The feature to know first at this site is a tyrosine on the target, in a loop just after a lysine and just before a strand that carries an aspartate and a glutamine. The target is the methyltransferase FkbM domain-containing protein from Alphaproteobacteria, and the sequence used here may be one domain of it. The binder is a nanobody of 113 residues. The structures are models, and every outcome below is a computed estimate drawn from the predicted interface, with nothing yet measured.

Target sequence: MIKSFKEKYIKNLFFYHIYRYFKYKFRFFKSYGATGEDVLINKIFRKNNGFYVDVGALHPINGSLTYNLYKRGWVGINFDIIDENIRLLKLFRKYDQSINIAISSSSGKVNSYIFHPGSGLNTLEKKWADKWALNLKKNYLTKKVKKTTLTNILNKLKVNNHFDLLNIDVEGHEYEVLNGLDLKKFRPRIITVEIHVGKTEAIFKTSVFKYLKKNNYELISHYFHTSFFKAEEFIITEI
Starting nanobody sequence: DVQLQASGGGSVQAGGSLRLSCVASQNVFDTPLVGWYRQVPGSQRERVALILGDQIVYAGSVEGRFTISRDNAKNSIYLQMNNLKPEDSAVYYCRALANRDYWGQGTQVTVSS

The predicted pose of the binder on its target:
């Protein structure tokens, strides 16, 4: 009895450690974001069936900050200036609404600078396009596209004023996107926006930071190029 | 305060039909997200049929069998469910994402073999 108990205890402890080894060896977080930013988004938002707005959506899966949410029953609206990207989003993100339009600070038409349909370098900013064309020895095409403000299109679509996530990744046009959004009316709980700075503390000097701070958004994280802003009234109940 | 009242559930044999109704106390169905979800105990609530702006989208498992409709004059949405299968058994919830996120209380659908 004592010898049998001791042997059983040792075997159970051994198999427990083997189980833990394989459990933890295969424990990982799925990420579809370029640098794993979507893992943090999943930690902030534990609920299923939320709503997002994604400006500069690009691809339905690769580099997407919203695909993990989409798989959890979230739906949303995707904006991109490239028609091929929108067709791909409609095909693989059928629960989302995907719209081919530029988002900016005013309505009208604007030049776009297009390297190729799937490129992350496509932009409304000529200075960005010229910089990358020179650095990468590539050409771009200039195409006029329709633009609107987020305020105008979110009103037209009757989007909830307090939707969960606004993601902005538009290759240098981020401030203009934000400046076209009435943040007194539309209060997304979290705004993710690309801010390119050489040193992290330089974020506080950017026009994007100053504008969001003025509208009662708090910077809660900056990860690589992605800044996470929270509406001051939103309470994160889990991280 | 807006309330969504779901009804029309029940028991039916496989191959049968049911029509779910969801009536709102105010006009909340003219919004970018309205629709029906379902939940089997122990699972996440899953999308079944949604009206997303001017689009209608169905889960692949129900496409061709289920039809969502909206009647804004009656503050109602409907789900016509044809050729029901045992795997369609669940609690069905209506939803409207308007100024707030509104959910109905659910209506049970049970499909027997």
């Amino acid at each position: 009895m004592i010898k049998s108990f001791k042997e059983k205890y040792i075997k159970n402890l051994f198999f427990y450690h083997i189980y833990r080894y394989f459990k933890y060896k295969f424990r990982f977080f799925k990420s579809y974001g370029a640098t794993g930013e979507d893992v943090l988004i999943n930690k902030i938002f534990r609920k299923n069936n939320g709503f997002y707005v994604d400006v500069g959506a690009l691809h339905p899966i690769n580099g997407s900050l919203t695909y993990n949410l989409y798989k959890r029953g979230w739906v949303g609206i995707n904006f991109d200036i490239i028609d091929e990207n929108i067709r791909l989003l409609k095909l693989f993100r059928k629960y989302d609404q995907s719209i081919n339009i530029a988002i900016s600070s005013s309505s009208g038409k604007v030049n776009s600078y297009i390297f190729h349909p799937g490129s992350g370098l496509n932009t409304l900013e000529k200075k960005w396009a010229d910089k990358w064309a020179l650095n990468l020895k590539k050409n771009y095409l200039t195409k006029k596209v329709k633009k609107t403000t987020l305020t105008n299109i979110l009103n037209k679509l009757k989007v909830n004023n307090h939707f969960d996530l606004l993601n902005i990744d538009v290759e240098g046009h981020e401030y203009e996107v934000l400046n076209g959004l009435d943040l007194k009316k539309f209060r997304p709980r979290i705004i993710t926006v690309e801010i390119h700075v050489g040193k992290t503390e330089a974020i506080f000097k950017t026009s994007v930071f100053k504008y969001l701070k003025k509208n009662n958004y708090e910077l809660i994280s900056h990860y690589f190029h992605t800044s996470f802003f929270k509406a001051e009234e939103f309470i994160i109940t889990e991280i | 305060d807006v309330q969504l009242q779901a009804s029309g559930g029940g028991s039916v044999q496989a191959g049968g039909s049911l029509r779910l109704s969801c009536v709102a106390s105010q006009n909340v169905f003219d919004t970018p997200l309205v629709g029906w979800y379902r939940q089997v105990p122990g699972s996440q609530r899953e999308r079944v049929a949604l009206i997303l702006g001017d689009q209608i989208v169905y889960a692949g498992s129900v496409e061709g069998r289920f039809t969502i409709s909206r009647d804004n004059a009656k503050n109602s949405i409907y789900l016509q469910m044809n050729n029901l299968k045992p795997e369609d058994s669940a609690v069905y919830y209506c939803r409207a994402l308007a100024n707030r996120d509104y959910w109905g209380q659910g209506t049970q659908v049970t499909v027997s073999s």

Numbering runs straight along each chain, so nanobody positions do not follow an antibody scheme. The tyrosine is Tyr95 of the target, between Lys94 and the strand residues Asp96 and Gln97. In the starting model the binder's second loop covers it: Leu52 and Val57 pack there, and Ala59 offers a backbone hydrogen bond. Framework Arg47 also packs on it while its side chain bonds to the backbone of target Tyr70 and Trp74. Nearby, binder Glu63 forms a salt bridge with Lys94. The first loop reaches target Lys158 through Asp30, and the third loop sets Arg95 on target Asn49 and Leu97 on target Phe51. The starting nanobody is the first baseline.

The first design carries L97F, in the third loop, and it comes out level with the baseline in the prediction. Leu97 packs on target Phe51; Phe97 keeps that contact and adds target Asn160 and Phe163. An aromatic ring evidently fits this greasy spot, but the extra contacts bring no predicted gain. The baseline stays as it was.

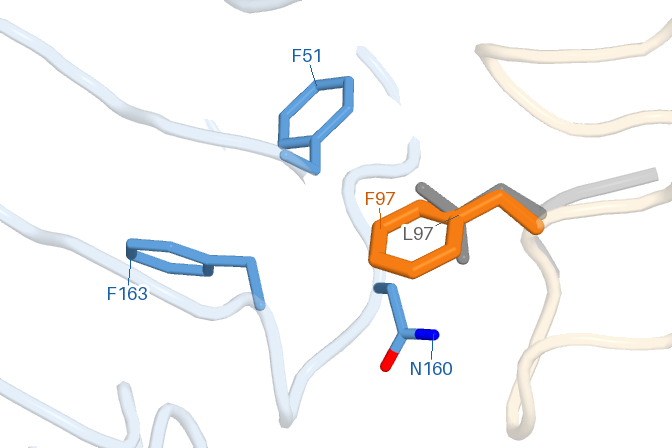
Close-up of L97F, with the old side chain in gray, the new one in orange and target residues Phe51, Asn160 and Phe163 in blue. Throughout, dashed lines are the polar contacts of just the one model drawn; the text goes by what most predictions agree on, which may be fewer bonds.

Next comes Y58V/L97V, pairing an edit in the second loop with one in the third, and it falls behind in the prediction. In the baseline, Tyr58 hydrogen-bonds to target Lys94 through its backbone, and Leu97 packs on target Phe51. The model does not settle either valine, so the new contacts cannot be read. Both edits shrink a side chain, and lost surface may be the cause, but the pair cannot be split. The baseline is kept.

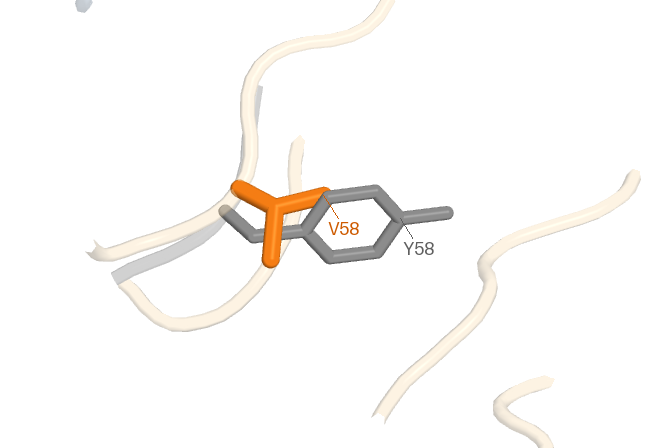
Close-up of Y58V, with no target residue near enough to be drawn.

Q55S/Y58E changes two positions in the second loop, and the modelled interaction gets weaker. Gln55 sits at the edge of the site, only grazing target Lys90, Asp96 and Gln97, while Tyr58 holds its backbone bond to Lys94. A glutamate near a lysine looks attractive on charge alone, yet no predicted benefit appears. Neither new side chain is placed reliably, so the contacts do not explain the loss. The baseline does not change.

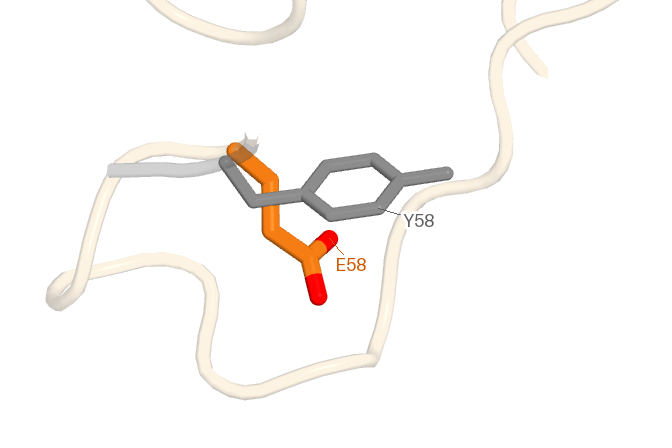
Close-up of Y58E, with no target residue near enough to be drawn.

D30E lengthens an acidic side chain in the first loop, and the prediction puts it on a par with the baseline. Asp30 both packs on target Lys158 and forms a salt bridge with it; Glu30 keeps the salt bridge but not the packing. The likely reason for so little change is that the negative charge facing the lysine is preserved. Asp30 remains in the baseline.

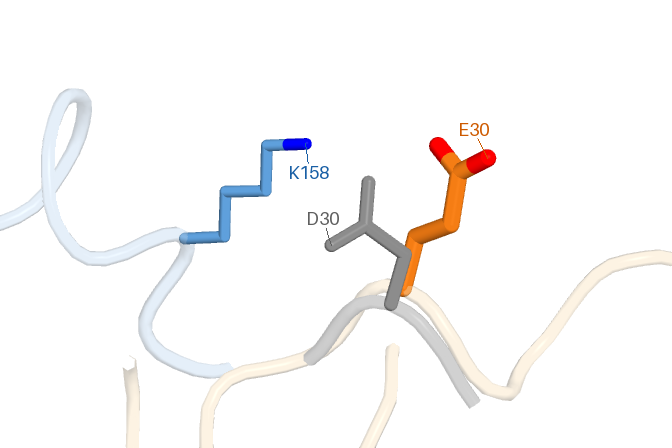
Close-up of D30E beside target residue Lys158.

V57M/A59F puts two larger side chains into the second loop, and the predicted loss is large. Val57 packs on target Lys94 and Tyr95, and Ala59 makes its backbone bond to Tyr95. Neither replacement has a dependable position in the model. Crowding against the tyrosine is a plausible reason, since both edits add bulk, though either one could be responsible. The design is set aside.

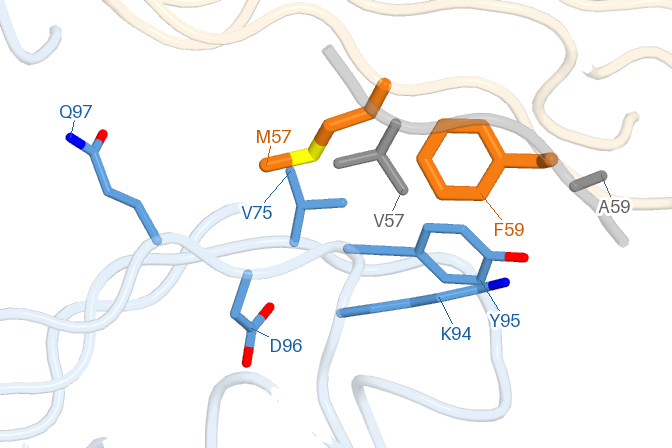
Close-up of V57M/A59F near target residues Val75, Lys94, Tyr95, Asp96 and Gln97.

A59P tests the same alanine position alone, and it underperforms in silico. Ala59 contributes through its backbone, by the hydrogen bond to target Tyr95. Proline is rigid and restricts the chain, so it probably disturbs that bond, although the model does not fix the new residue well enough to show it. Ala59 stays.

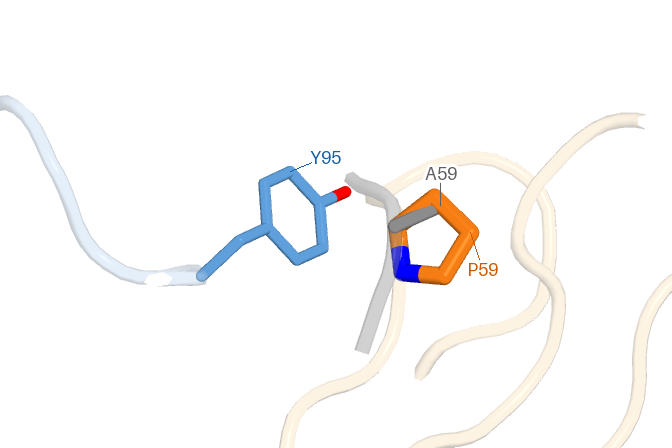
Close-up of A59P beside target residue Tyr95.

R95K/N99I alters two residues of the third loop, and the design drops far behind in the prediction. The side chain of Arg95 hydrogen-bonds to the backbone of target Asn49 and packs on that residue; Asn99 only brushes target Asn160. Lysine keeps the positive charge but has fewer groups for hydrogen bonding, while isoleucine swaps a polar side chain for a greasy one. Either change could hurt, and the uncertain placement of both leaves the question open. The baseline holds.

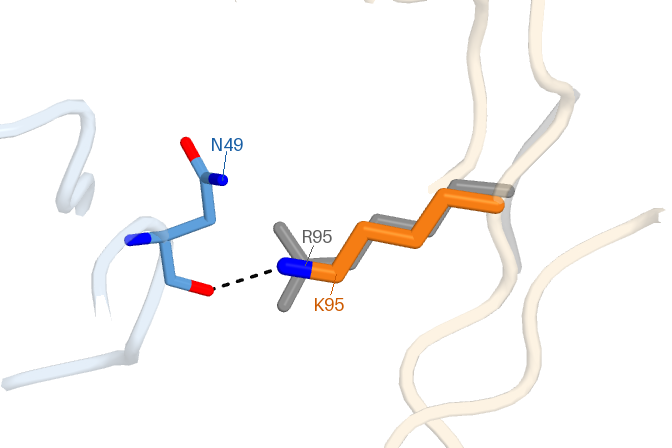
Close-up of R95K beside target residue Asn49.

V57T replaces a greasy side chain in the second loop with a polar one of similar size, and it comes out far ahead in the prediction. Val57 packs on target Lys94 and Tyr95, whereas Thr57 packs on Tyr95 only. Elsewhere, the side chain of binder Gln44 gains a hydrogen bond to the backbone of target Arg72, and Leu52 moves from Tyr95 to Phe51 and Gln97. These shifts are modest and do not account for the size of the gain. The design with Thr57 becomes the new baseline.

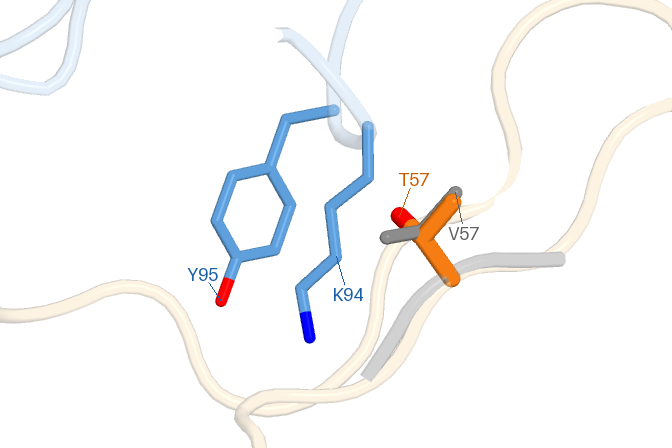
Close-up of V57T beside target residues Lys94 and Tyr95.

L52I/D101N, made on that baseline, joins a second-loop edit to a third-loop one, and the modelled interaction gets much weaker. Leu52 packs on target Phe51, Asp96 and Gln97, and Asp101 lies at the margin near target Asn49. Isoleucine is as greasy as leucine but differently shaped, and asparagine removes a negative charge. With neither new side chain settled, the loss cannot be assigned. Thr57 continues in the baseline, with Leu52 and Asp101 unchanged.

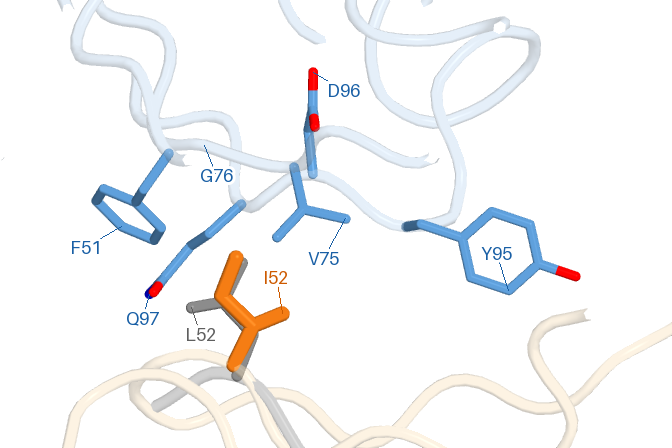
Close-up of L52I near target residues Phe51, Val75, Gly76, Tyr95, Asp96 and Gln97.

R95F changes the third-loop arginine by itself, and the result is a predicted loss. Phe95 finds no lasting contact on the target, so the bond to the backbone of Asn49 goes. Binder Tyr37 gains a hydrogen bond to Asn49, but Gln44 loses its bond to Arg72 and Asn99 loses a backbone bond to Asn160. The simplest inference is that phenylalanine's side chain cannot hydrogen-bond as arginine's does. The baseline keeps Arg95.

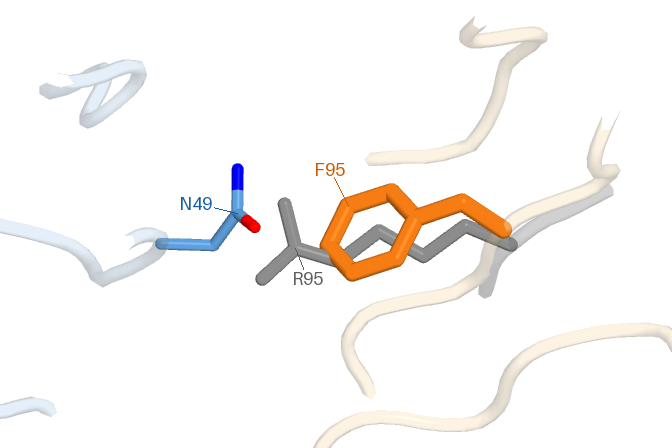
Close-up of R95F beside target residue Asn49.

T57I/R95W edits the second and third loops together, and it lands far behind the baseline in silico. Thr57 packs on target Tyr95, and Arg95 holds Asn49. The model gives neither replacement a trustworthy position. Losing arginine's charge and hydrogen bonding probably contributes, in keeping with R95F, but the share due to isoleucine is unknown. Nothing is carried forward.

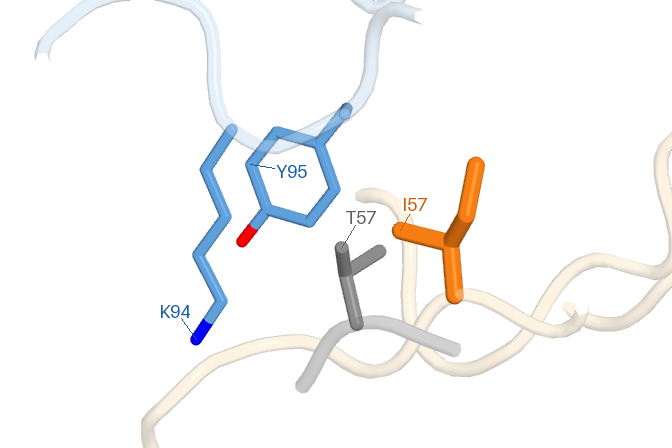
Close-up of T57I beside target residues Lys94 and Tyr95.

P32F/T57V puts an aromatic ring in the first loop and returns position 57 to its original valine, and it outperforms the baseline in silico. Pro32 packs on target Lys158 alone. Phe32 packs on Phe51, Ile77, Gln97, Leu157 and Val159, and shares a backbone-to-backbone hydrogen bond with Lys158. Asp30 packs on Lys158 again, and the side chain of Thr31 bonds to that lysine's backbone. Val57 regains Lys94 beside Tyr95, and Leu52 returns to Tyr95 while giving up Phe51 and Gln97; Leu50 loses Tyr95. A large greasy ring suits this mostly greasy patch, which is the likely source of the gain. This design becomes the baseline, and it now differs from the starting nanobody only at position 32.

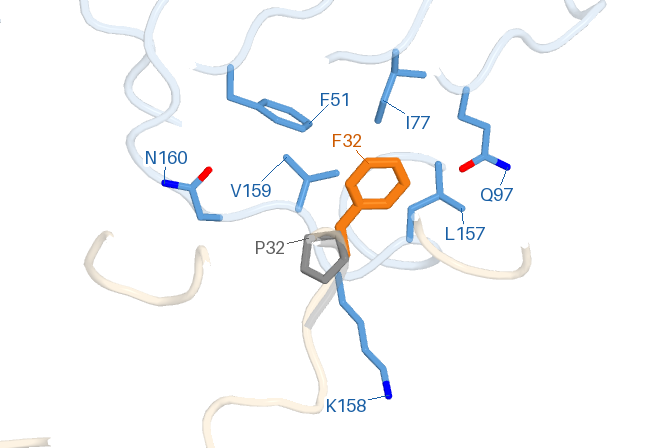
Close-up of P32F among target residues Phe51, Ile77, Gln97, Leu157, Lys158, Val159 and Asn160.

D54N/V57L makes two second-loop edits on the new baseline, and it comes out behind in the prediction. Asn54 keeps the hydrogen bond that Asp54 makes to target Gln97. Leu57 still packs on Tyr95 but loses Lys94, and Tyr58 loses its backbone bond to the same lysine; a new bond from Gln44 to target Asn48 does not make up for this. The bulkier leucine is the likelier culprit, but the pair leaves that unproven. Asp54 and Val57 stay.

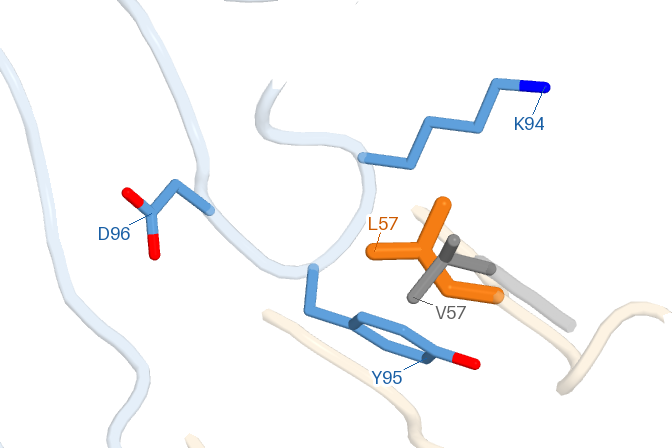
Close-up of V57L near target residues Lys94, Tyr95 and Asp96.

D54Y swaps the second-loop aspartate for a large aromatic residue, and the prediction shows no real difference. The hydrogen bond to target Gln97 disappears, Gln55 stops packing on Gln97, and Tyr54 merely skims target Lys156. Losing a polar contact at no predicted cost suggests that this bond adds little. The baseline stands.

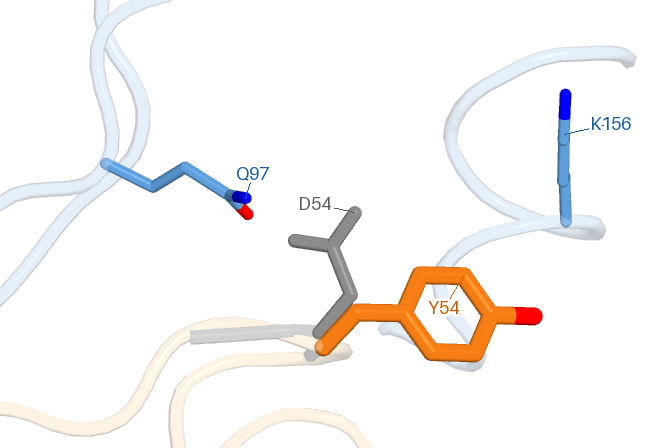
Close-up of D54Y near target residues Gln97 and Lys156.

The best design overall is therefore the one with Phe32 and Val57, predicted to be far stronger than the starting nanobody. As P32F is the only difference between them, that large predicted gain belongs to this edit.

Final nanobody sequence: DVQLQASGGGSVQAGGSLRLSCVASQNVFDTFLVGWYRQVPGSQRERVALILGDQIVYAGSVEGRFTISRDNAKNSIYLQMNNLKPEDSAVYYCRALANRDYWGQGTQVTVSS

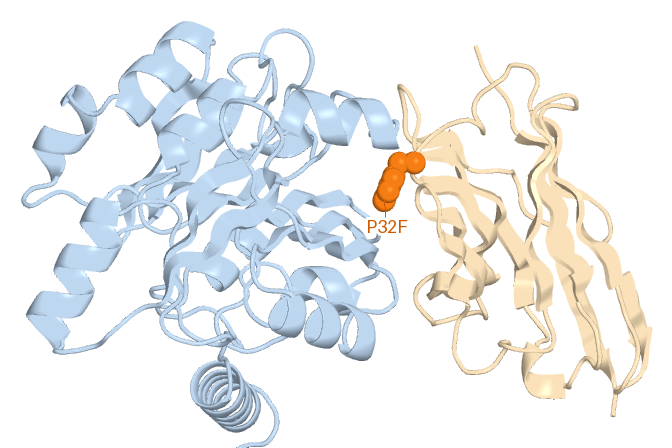
The whole final complex, with the target in pale blue, the binder in pale orange and the side chain that differs from the start, Phe32, as orange spheres.

For this target, the predictions favor a large aromatic side chain at binder position 32, set against Phe51, Ile77, Leu157 and Val159. They favor an acid at position 30 to face Lys158, with aspartate and glutamate about equal. Position 95 wants arginine on Asn49: phenylalanine loses alone, and lysine and tryptophan appear only in losing pairs. Around Tyr95, position 57 is best kept small. Threonine beats valine in the starting context, while methionine, isoleucine and leucine all sit in losing pairs; threonine alongside Phe32 is untried. Position 59 favors alanine, and proline there is best avoided. Leucine is the safe choice at 52, though isoleucine was tried only with a partner. Position 97 accepts leucine or phenylalanine, while valine there is doubtful. Tyr58 is also worth keeping, with the same caution about paired edits. Position 54 looks tolerant, so it is a poor place to seek a gain. Arg47 and Glu63 hold the backbone near Trp74 and the charge of Lys94 in the model, and since neither was varied, leaving them alone is the cautious course.